Student: How does an antibody grip a patch that mixes oily side chains with charges of both signs? The target is a putative phage-related protein from Erwinia billingiae.

Target: MVFNDLERYRTKKIVEQFVELHRPPVSIRSLVDITYAIAGQTVELIEIRPSLGNKYSFAKIVYVRTKDVWMVYRTDSRANWRPYDVARTLEAALRMIGTDARECFFG

Starting Fv: VH: EVQLVESGGGVVQPGGSLRLSCVASGFTVSEYAMNWVRQAPGKGLEWVAFVLSDESEKYYAESVRGRFTISRDDSKNTVFLQMDSLRPEDTAIYYCAKNGGKRLIGPRFLALAHWGQGTLVTVSS VL: QSALTQPASVSGSPGQSITISCTGTTSDLGDDDPVSWYQQHPGKAPKAIIFDVSKRPSGISNRFSGSKFGNTASLTISGLQAEDEADYYCAALDSKHRVLFGGGTKVTVL

Modelled complex:
């Protein structure tokens, strides 16, 4: 299952706003930055190391079309995906990641 | 509870070597940035080095670059500072410190949230 | 090496507010750059009291506040108490990913 063109556009717009809000200070962006990827109906939030080229996915949000919900996943200490919570909208999923009440995403 | 215990300090002659250890409990060292910070007697704090969650990502103060090596042993939850070619100006209390957050991109990246009590290194003839 | 300048000492009377400055270059303390502050009592390890310019770790009194304007970060202690007598250090991250500490400020409570 994949997003149609309208869904992809809206998803990209929302995720880009979130990513820009959470970028690290300009002075350290050569060390570390944040980006995203959209594949199918999945959004991944990614910590990158621009100088080294390494990438570390730290949050995953999956749209479940049959339930009309967004499943939120966190990583454990071994980089395996674990269920975190469910949201009714993409904005709500991103808000719970940004709030990080359980210190699972940014720490 | 988070605890950091430094050891390996002592008296050494100029040109000598020491290896400091920092044994951690209450968290996994490989998930955080870990730091060494030193304080010469009667002086201020001077950052020495940190190692990130990817151990290949190591950074050093200019005053120690090429002489000191930070490393860790994940099986022992321990961080090390190998100090070679020691000089009298390296005399200090050496603290191990843990960053507050797991992610470099989080608001706690520059927060040295937990500190050990330090180990004294004296470099004298 | 320290590129962050702090006053050597600041004093105040109980109940007053005092401010400690920390000045650096635009690359180290510019508008978006993070700043942390540490308190150190004699014979003790430092303790984080402010991170990310103005945020307090859990357990730190709201009498401590941080701000930054231009290339100068400030730590303000309101309602000064005897226990606030300590050394205070600012810290920043330079463009080469090294941690910079200020030279430290001794706070004396009169």
């Amino acid at each position: 299952m994949v997003f149609n063109d309208l869904e992809r556009y809206r998803t990209k717009k929302i995720v880009e706003q979130f990513v820009e809000l959470h970028r690290p200070p300009v002075s350290i962006r050569s060390l570390v930055d944040i980006t995203y990827a959209i594949a199918g109906q999945t959004v991944e939030l990614i910590e990158i190391r621009p100088s080294l080229g390494n990438k570390y996915s730290f949050a995953k949000i999956v749209y479940v079309r049959t339930k009309d919900v967004w499943m939120v996943y966190r990583t454990d200490s071994r980089a395996n995906w674990r269920p975190y919570d469910v949201a009714r909208t993409l904005e709500a999923a991103l808000r719970m990641i940004g709030t990080d009440a359980r210190e699972c995403f940014f720490g | 509870e988070v605890q950091l215990v430094e050891s390996g300090g002592g008296v050494v002659q100029p040109g000598g070597s020491l290896r400091l250890s920092c044994v951690a409990s209450g968290f996994t060292v490989s998930e955080y940035a870990m730091n060494w910070v030193r304080q010469a007697p009667g002086k201020g704090l001077e950052w020495v080095a940190f190692v990130l969650s990817d151990e290949s990502e190591k950074y050093y103060a200019e005053s120690v670059r090429g002489r000191f090596t930070i490393s860790r042993d994940d099986s022992k939850n321990t961080v090390f500072l190998q100090m070679d070619s020691l000089r009298p100006e390296d005399t200090a209390i050496y603290y191990c410190a843990k960053n507050g957050g797991k992610r470099l991109i989080g608001p706690r990246f520059l927060a040295l949230a937990h500190w050990g009590q330090g180990t004294l290194v004296t470099v004298s003839s | 090496q320290s590129a962050l300048t702090q006053p050597a000492s600041v004093s105040g009377s109980p109940g007053q507010s005092i401010t400690i400055s920390c000045t650096g270059t635009t690359s180290d303390l510019g508008d978006d750059d993070p700043v942390s502050w540490y308190q150190q009592h004699p014979g003790k390890a430092p303790k984080a009291i402010i991170f990310d310019v103005s945020k307090r770790p859990s357990g730190i009194s709201n009498r401590f506040s941080g701000s930054k304007f231009g290339n100068t970060a400030s730590l303000t202690i309101s309602g000064l108490q005897a226990e606030d007598e300590a050394d205070y250090y600012c810290a920043a991250l330079d463009s080469k990913h090294r941690v910079l500490f200020g030279g430290g400020t001794k706070v004396t409570v009169l």

Tutor: It has to cover nonpolar surface without leaving buried charges unpartnered. The target presents Pro25, Ile28, Leu31, Val32, Phe58 and Phe106 alongside Glu47, Arg49 and Glu103. HC and LC denote the antibody's heavy and light chains, each numbered sequentially. Every structure and binding effect here is inferred by computation rather than observed.

Student: The starting sequence is our working design. In CDR-H3, HC Leu104 rests against target Leu31, Val32 and Arg49, and its backbone hydrogen-bonds to Glu47. How would HC L104R change the interaction?

Tutor: It is predicted to weaken it, leaving no reliable bound structure. Arginine probably suits neither the oily neighbours nor the like charge of Arg49. Leucine stays.

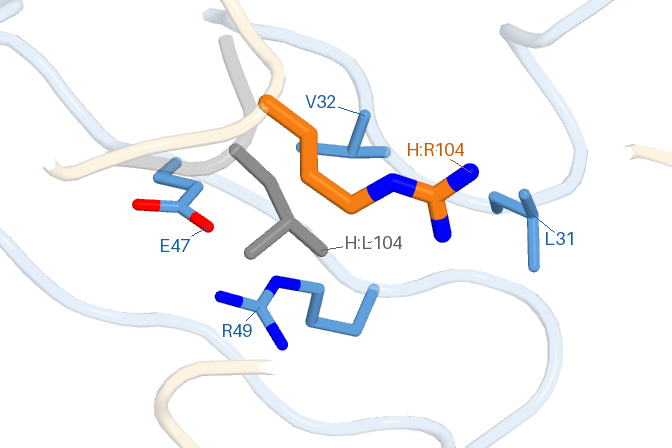
HC L104R near target Leu31, Val32, Glu47 and Arg49, with the old side chain gray, the new one orange and target residues blue. Each close-up shows one of several predicted models, with close polar atoms joined by dashes; the text goes by what most predictions agree on, which may be fewer bonds.

Student: LC Lys96, in CDR-L3, has no lasting target contact. Could LC K96N give a tighter hold?

Tutor: No, the predicted hold stays similar. Asparagine only grazes target Leu31, and HC Arg108 gains a hydrogen bond to the target's Gly107 backbone. The edit is not kept.

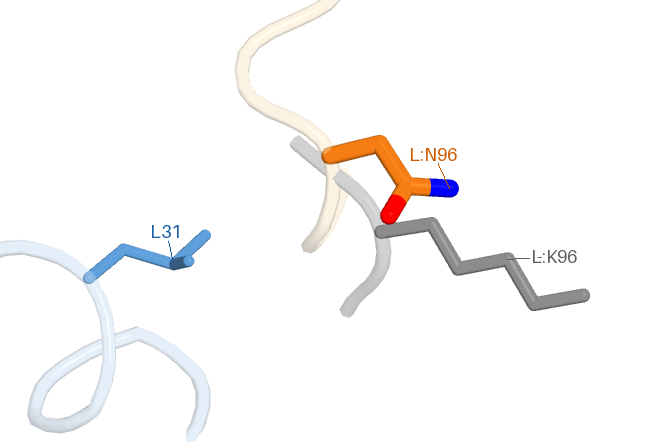
LC K96N beside target Leu31.

Student: HC Arg108, in CDR-H3, forms a salt bridge with target Glu103. How would you categorise HC R108I?

Tutor: Affinity-reducing, by prediction, with no dependable binding arrangement. Isoleucine cannot pair with a carboxylate, which plausibly explains the loss. Arginine remains.

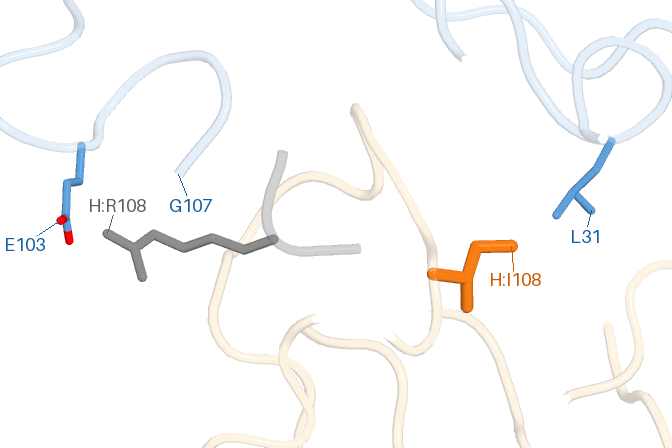
HC R108I laid onto the earlier design's pose, with target Leu31, Glu103 and Gly107.

Student: HC Ser53 in CDR-H2 makes no steady contact, while LC Asp33 in CDR-L1 hydrogen-bonds to target Ser27. Which way, if any, would HC S53L with LC D33S move binding?

Tutor: Predicted binding stays put, and neither is adopted. The leucine finds no partner, the new serine keeps the bond to Ser27, and LC Asp32 gains one to the target's Val26 backbone. The Ser27 bond apparently needs no charge.

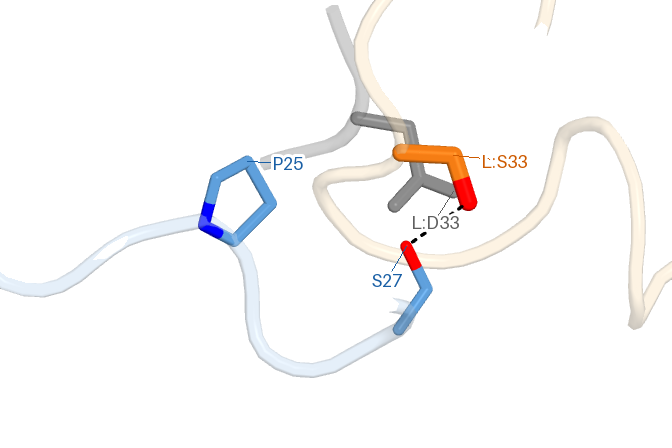
LC D33S with target Pro25 and Ser27.

Student: HC Leu112, in CDR-H3, does not engage the target. How is binding affected by HC L112F?

Tutor: In the model it isn't, really. Phenylalanine also stays out of contact, so its ring presumably covers nothing new. The working design stands.

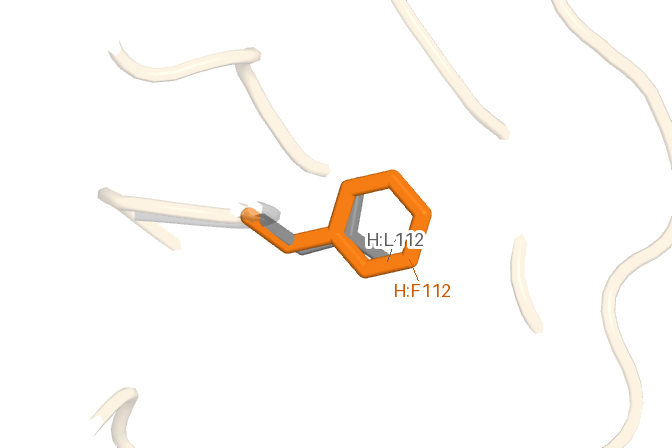
HC L112F, with no target residue close enough to draw.

Student: HC Arg103 salt-bridges to target Glu47, lies against Phe58, Phe105 and Phe106, and shares a backbone hydrogen bond with Phe106. HC Arg108 pairs with Glu103. How would HC R103G plus R108Y change the interaction?

Tutor: They are expected to weaken it, and no trustworthy complex emerges. Removing both positive charges is a likely cause, though the blame cannot be divided. Both are dropped.

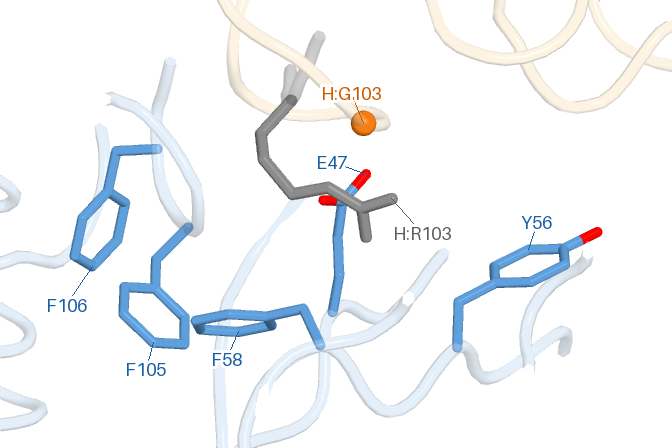
HC R103G with target Glu47, Phe58, Phe105 and Phe106.

Student: Returning to HC Arg108 and its bridge to target Glu103, could HC R108K tighten the hold?

Tutor: No, the computed hold is about the same, so arginine stays. Lysine preserves the bridge. Set beside isoleucine and tyrosine, it suggests that positive charge matters more here than exact shape.

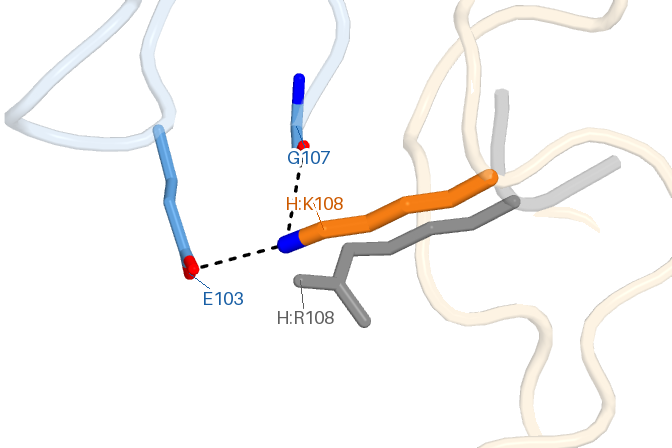
HC R108K with target Glu103 and Gly107.

Student: LC Asp32, in CDR-L1, leans on target Pro25. Where would you class LC D32G?

Tutor: As affinity-neutral in the predictions. Glycine hardly reaches Pro25, while HC Phe109 picks up target Ile28. The lost contact may be minor, or offset. The edit is set aside.

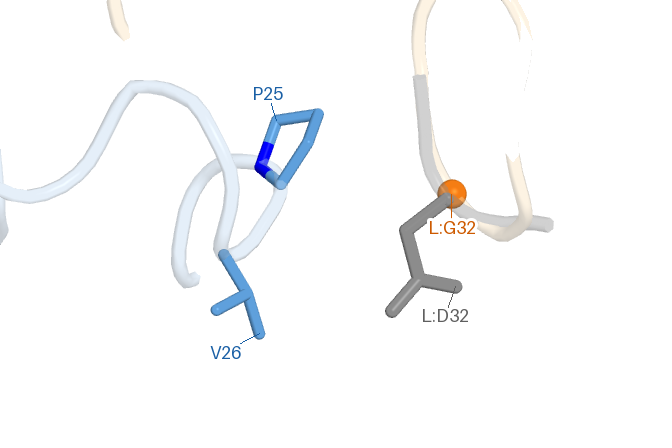
LC D32G with target Pro25 and Val26.

Student: LC His97, in CDR-L3, sits against target Leu31. In what direction would LC H97M move binding?

Tutor: Sharply upward, as modelled, and it joins the working design. Methionine contacts target Ile28, Leu31 and Val32; a flexible nonpolar chain probably fits that oily cluster better than a polar ring. HC Lys102 and Arg108 also gain contacts with target Gly107, and the LC Ser27 backbone bonds to target Ser27. HC Leu104 gives up Leu31, and HC Ile105 gives up Val32.

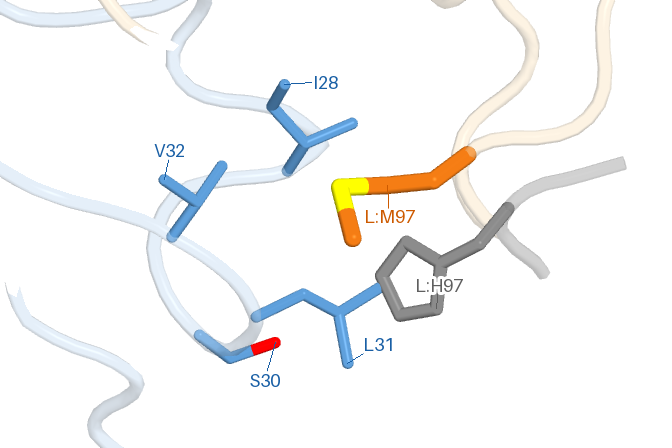
LC H97M with target Ile28, Leu31 and Val32.

Student: HC Ala33, in CDR-H1, has no consistent target contact. What does HC A33I do to binding?

Tutor: The predicted effect is positive, and the edit is kept. Isoleucine makes no steady contact either, while HC Arg103 trades its backbone bond with target Phe106 for a bond to the Phe105 backbone. The contacts don't explain the gain.

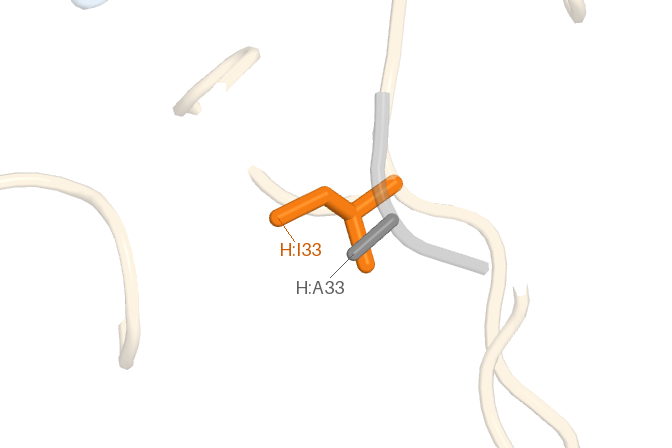
HC A33I, with no target residue near enough to show.

Student: HC Gly100 in CDR-H3 brushes target Gly107. HC Leu104 now touches Val32 and Arg49, its backbone still bonded to Glu47. How would HC G100P with L104Q alter the interaction?

Tutor: They are predicted to weaken it greatly, with no convincing bound structure, so neither is retained. Proline may distort the loop, and glutamine, like arginine earlier, puts a polar group beside Val32. Either could be responsible.

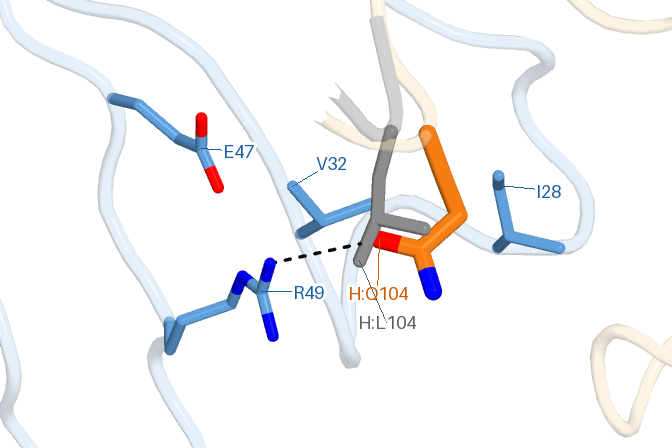
HC L104Q with target Ile28, Val32, Glu47 and Arg49.

Student: HC Ala111 in CDR-H3 lacks a steady contact, and LC Met97 covers target Ile28, Leu31 and Val32. Could HC A111I with LC M97L give a tighter hold?

Tutor: Yes, a tighter predicted hold, and both enter the working design. Leucine keeps Ile28 and Leu31 but loses Val32, the isoleucine stays off the target, and HC Lys102 settles against target Phe106. Position 97 remains nonpolar, which seems to suit it, but neither edit can claim the gain alone.

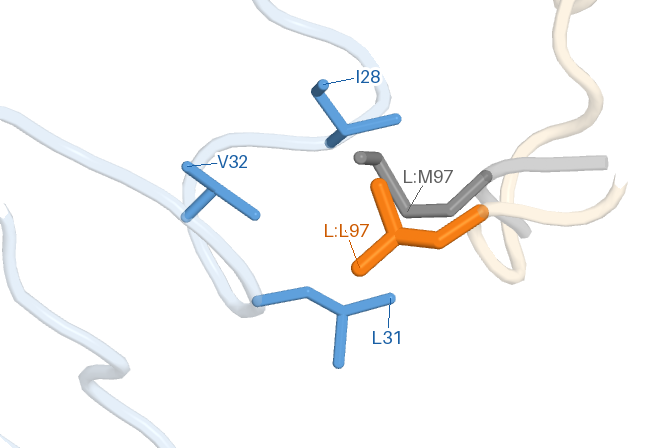
LC M97L with target Ile28, Leu31 and Val32.

Student: HC Arg103 now lies against target Glu47, Phe58 and Phe106, salt-bridging to Glu47 and bonding to the Phe105 backbone. How would you categorise HC R103Y?

Tutor: Strongly affinity-reducing, the predictions say, so arginine stays. Tyrosine touches Glu47, Phe58 and Phe105 and hydrogen-bonds to target Thr75, but forms no salt bridge. Although HC Arg108 gains contact with target Glu103, HC Lys102 loses Glu103, Phe106 and Gly107. Aromatic packing apparently cannot replace the charge pair, which glycine also lacked.

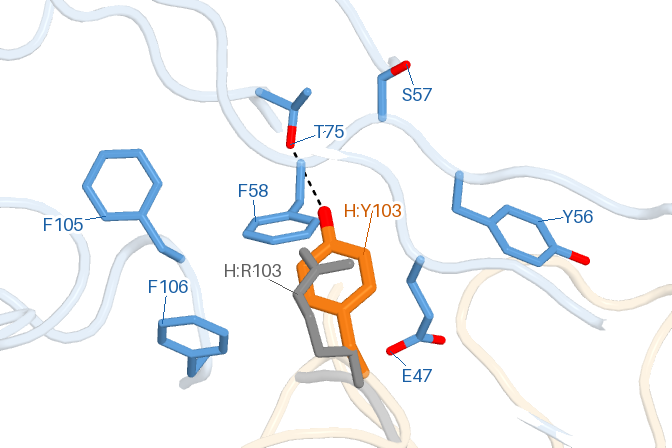
HC R103Y with target Glu47, Phe58, Thr75, Phe105 and Phe106.

Student: HC Ile105, in CDR-H3, nestles among target Pro24, Ile34, Glu47, Phe58 and Phe106, with a backbone bond to Glu47. Which way would HC I105G move binding?

Tutor: Downward, by computation, and it is discarded. Glycine only skims Pro24, and HC Arg103 loses its Glu47 bridge, though LC Asp33 bonds to target Ser27. Emptying this mostly nonpolar pocket probably loosens the neighbouring loop too.

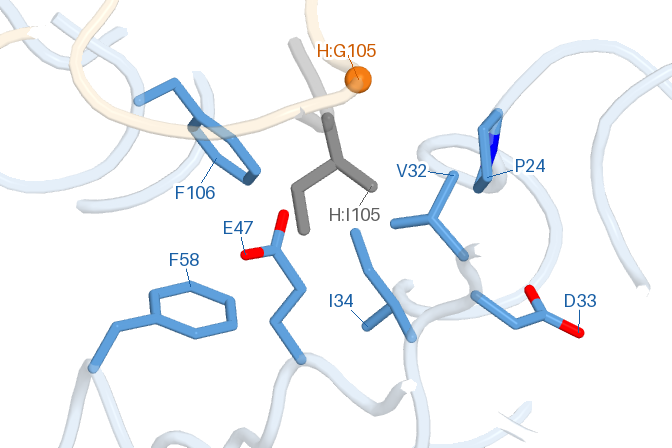
HC I105G with target Pro24, Ile34, Glu47, Phe58 and Phe106.

Student: LC Leu93 and Asp94, in CDR-L3, each lightly touch target Ile28. How is binding affected by LC L93F with D94L?

Tutor: Negatively, in the model, so both are left out. Phenylalanine presses on Ile28 while leucine only grazes it. Backbone hydrogen bonds disappear from HC Ile105 to target Glu47 and from LC Ser27 to target Ser27. The added bulk may shift the antibody, though the edits cannot be separated.

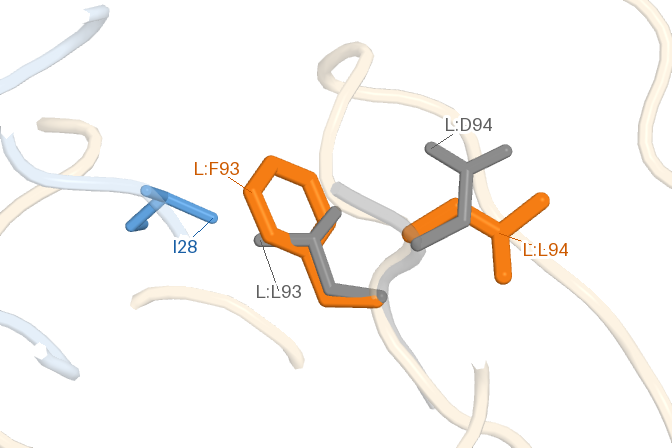
LC L93F and D94L beside target Ile28.

Student: Back at HC Ile105, in its pocket of target Pro24, Ile34, Glu47, Phe58 and Phe106, how would HC I105V change the interaction?

Tutor: It is predicted to change little, and isoleucine stays. Valine loses Ile34 and Phe58 but keeps the others and the backbone bond to Glu47. Unlike glycine, it seems to fill enough of the pocket.

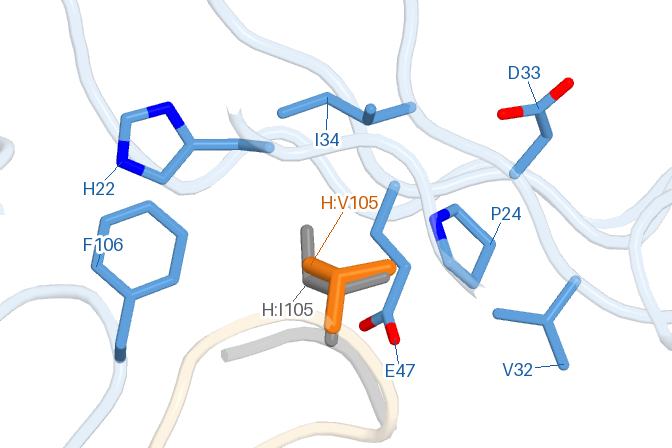
HC I105V with target Pro24, Ile34, Glu47 and Phe106.

Student: HC Leu52, in CDR-H2, just reaches target Arg49. Could HC L52F tighten the hold?

Tutor: No, the expected hold stays similar, and leucine remains. The ring meets target Glu47, Arg49 and Tyr56, but HC Ile105 loses its backbone bond to Glu47. Gain and loss may cancel.

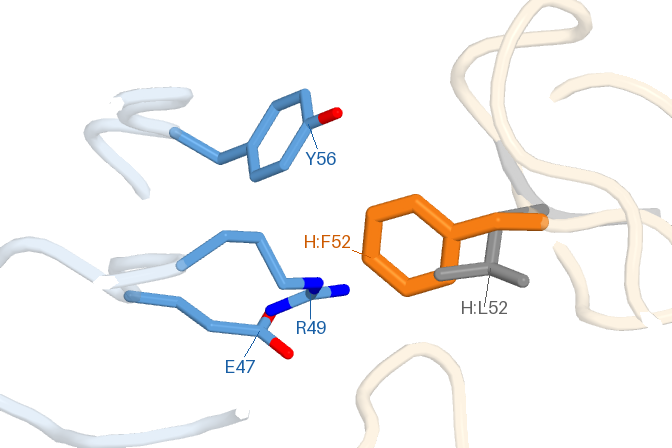
HC L52F with target Glu47, Arg49 and Tyr56.

Student: Which design is best overall?

Tutor: The one carrying HC A33I, HC A111I and LC H97L. It is predicted to bind far better than the start, with a confidently modelled interface.

Final Fv: VH: EVQLVESGGGVVQPGGSLRLSCVASGFTVSEYIMNWVRQAPGKGLEWVAFVLSDESEKYYAESVRGRFTISRDDSKNTVFLQMDSLRPEDTAIYYCAKNGGKRLIGPRFLILAHWGQGTLVTVSS VL: QSALTQPASVSGSPGQSITISCTGTTSDLGDDDPVSWYQQHPGKAPKAIIFDVSKRPSGISNRFSGSKFGNTASLTISGLQAEDEADYYCAALDSKLRVLFGGGTKVTVL

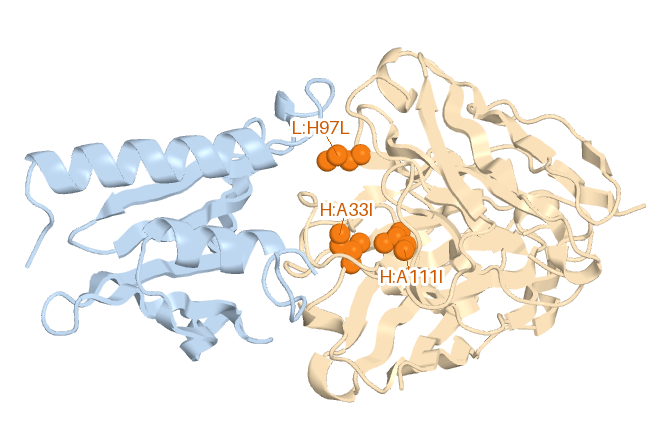
The whole final complex, with the target pale blue, the binder pale orange and side chains that differ from the start as orange spheres.

Student: So what does this target want from a binder?

Tutor: The predictions favor a CDR-H3 built around target Glu47. HC Arg103 supplies the counter-charge, while HC 104 and 105 offer backbone hydrogen bonds and aliphatic side chains: leucine beside Val32, and isoleucine or valine between Pro24 and Phe106. They also favor a positive residue at HC 108, although in the final model that arginine engages target Gly107 rather than bridging to Glu103.

At LC 97, they favor methionine or leucine against target Ile28 and Leu31. Isoleucine at HC 33 helps for unclear reasons, and the one at HC 111 is supported only as part of a pair. HC Glu57 pairs with target Arg49 and HC Asp54 bonds to Tyr56, though no trial varies them.

The predictions argue against removing the charge at HC 103 or 108, putting charge at HC 104, or emptying the HC 105 pocket, and against extra bulk that costs hydrogen bonds elsewhere.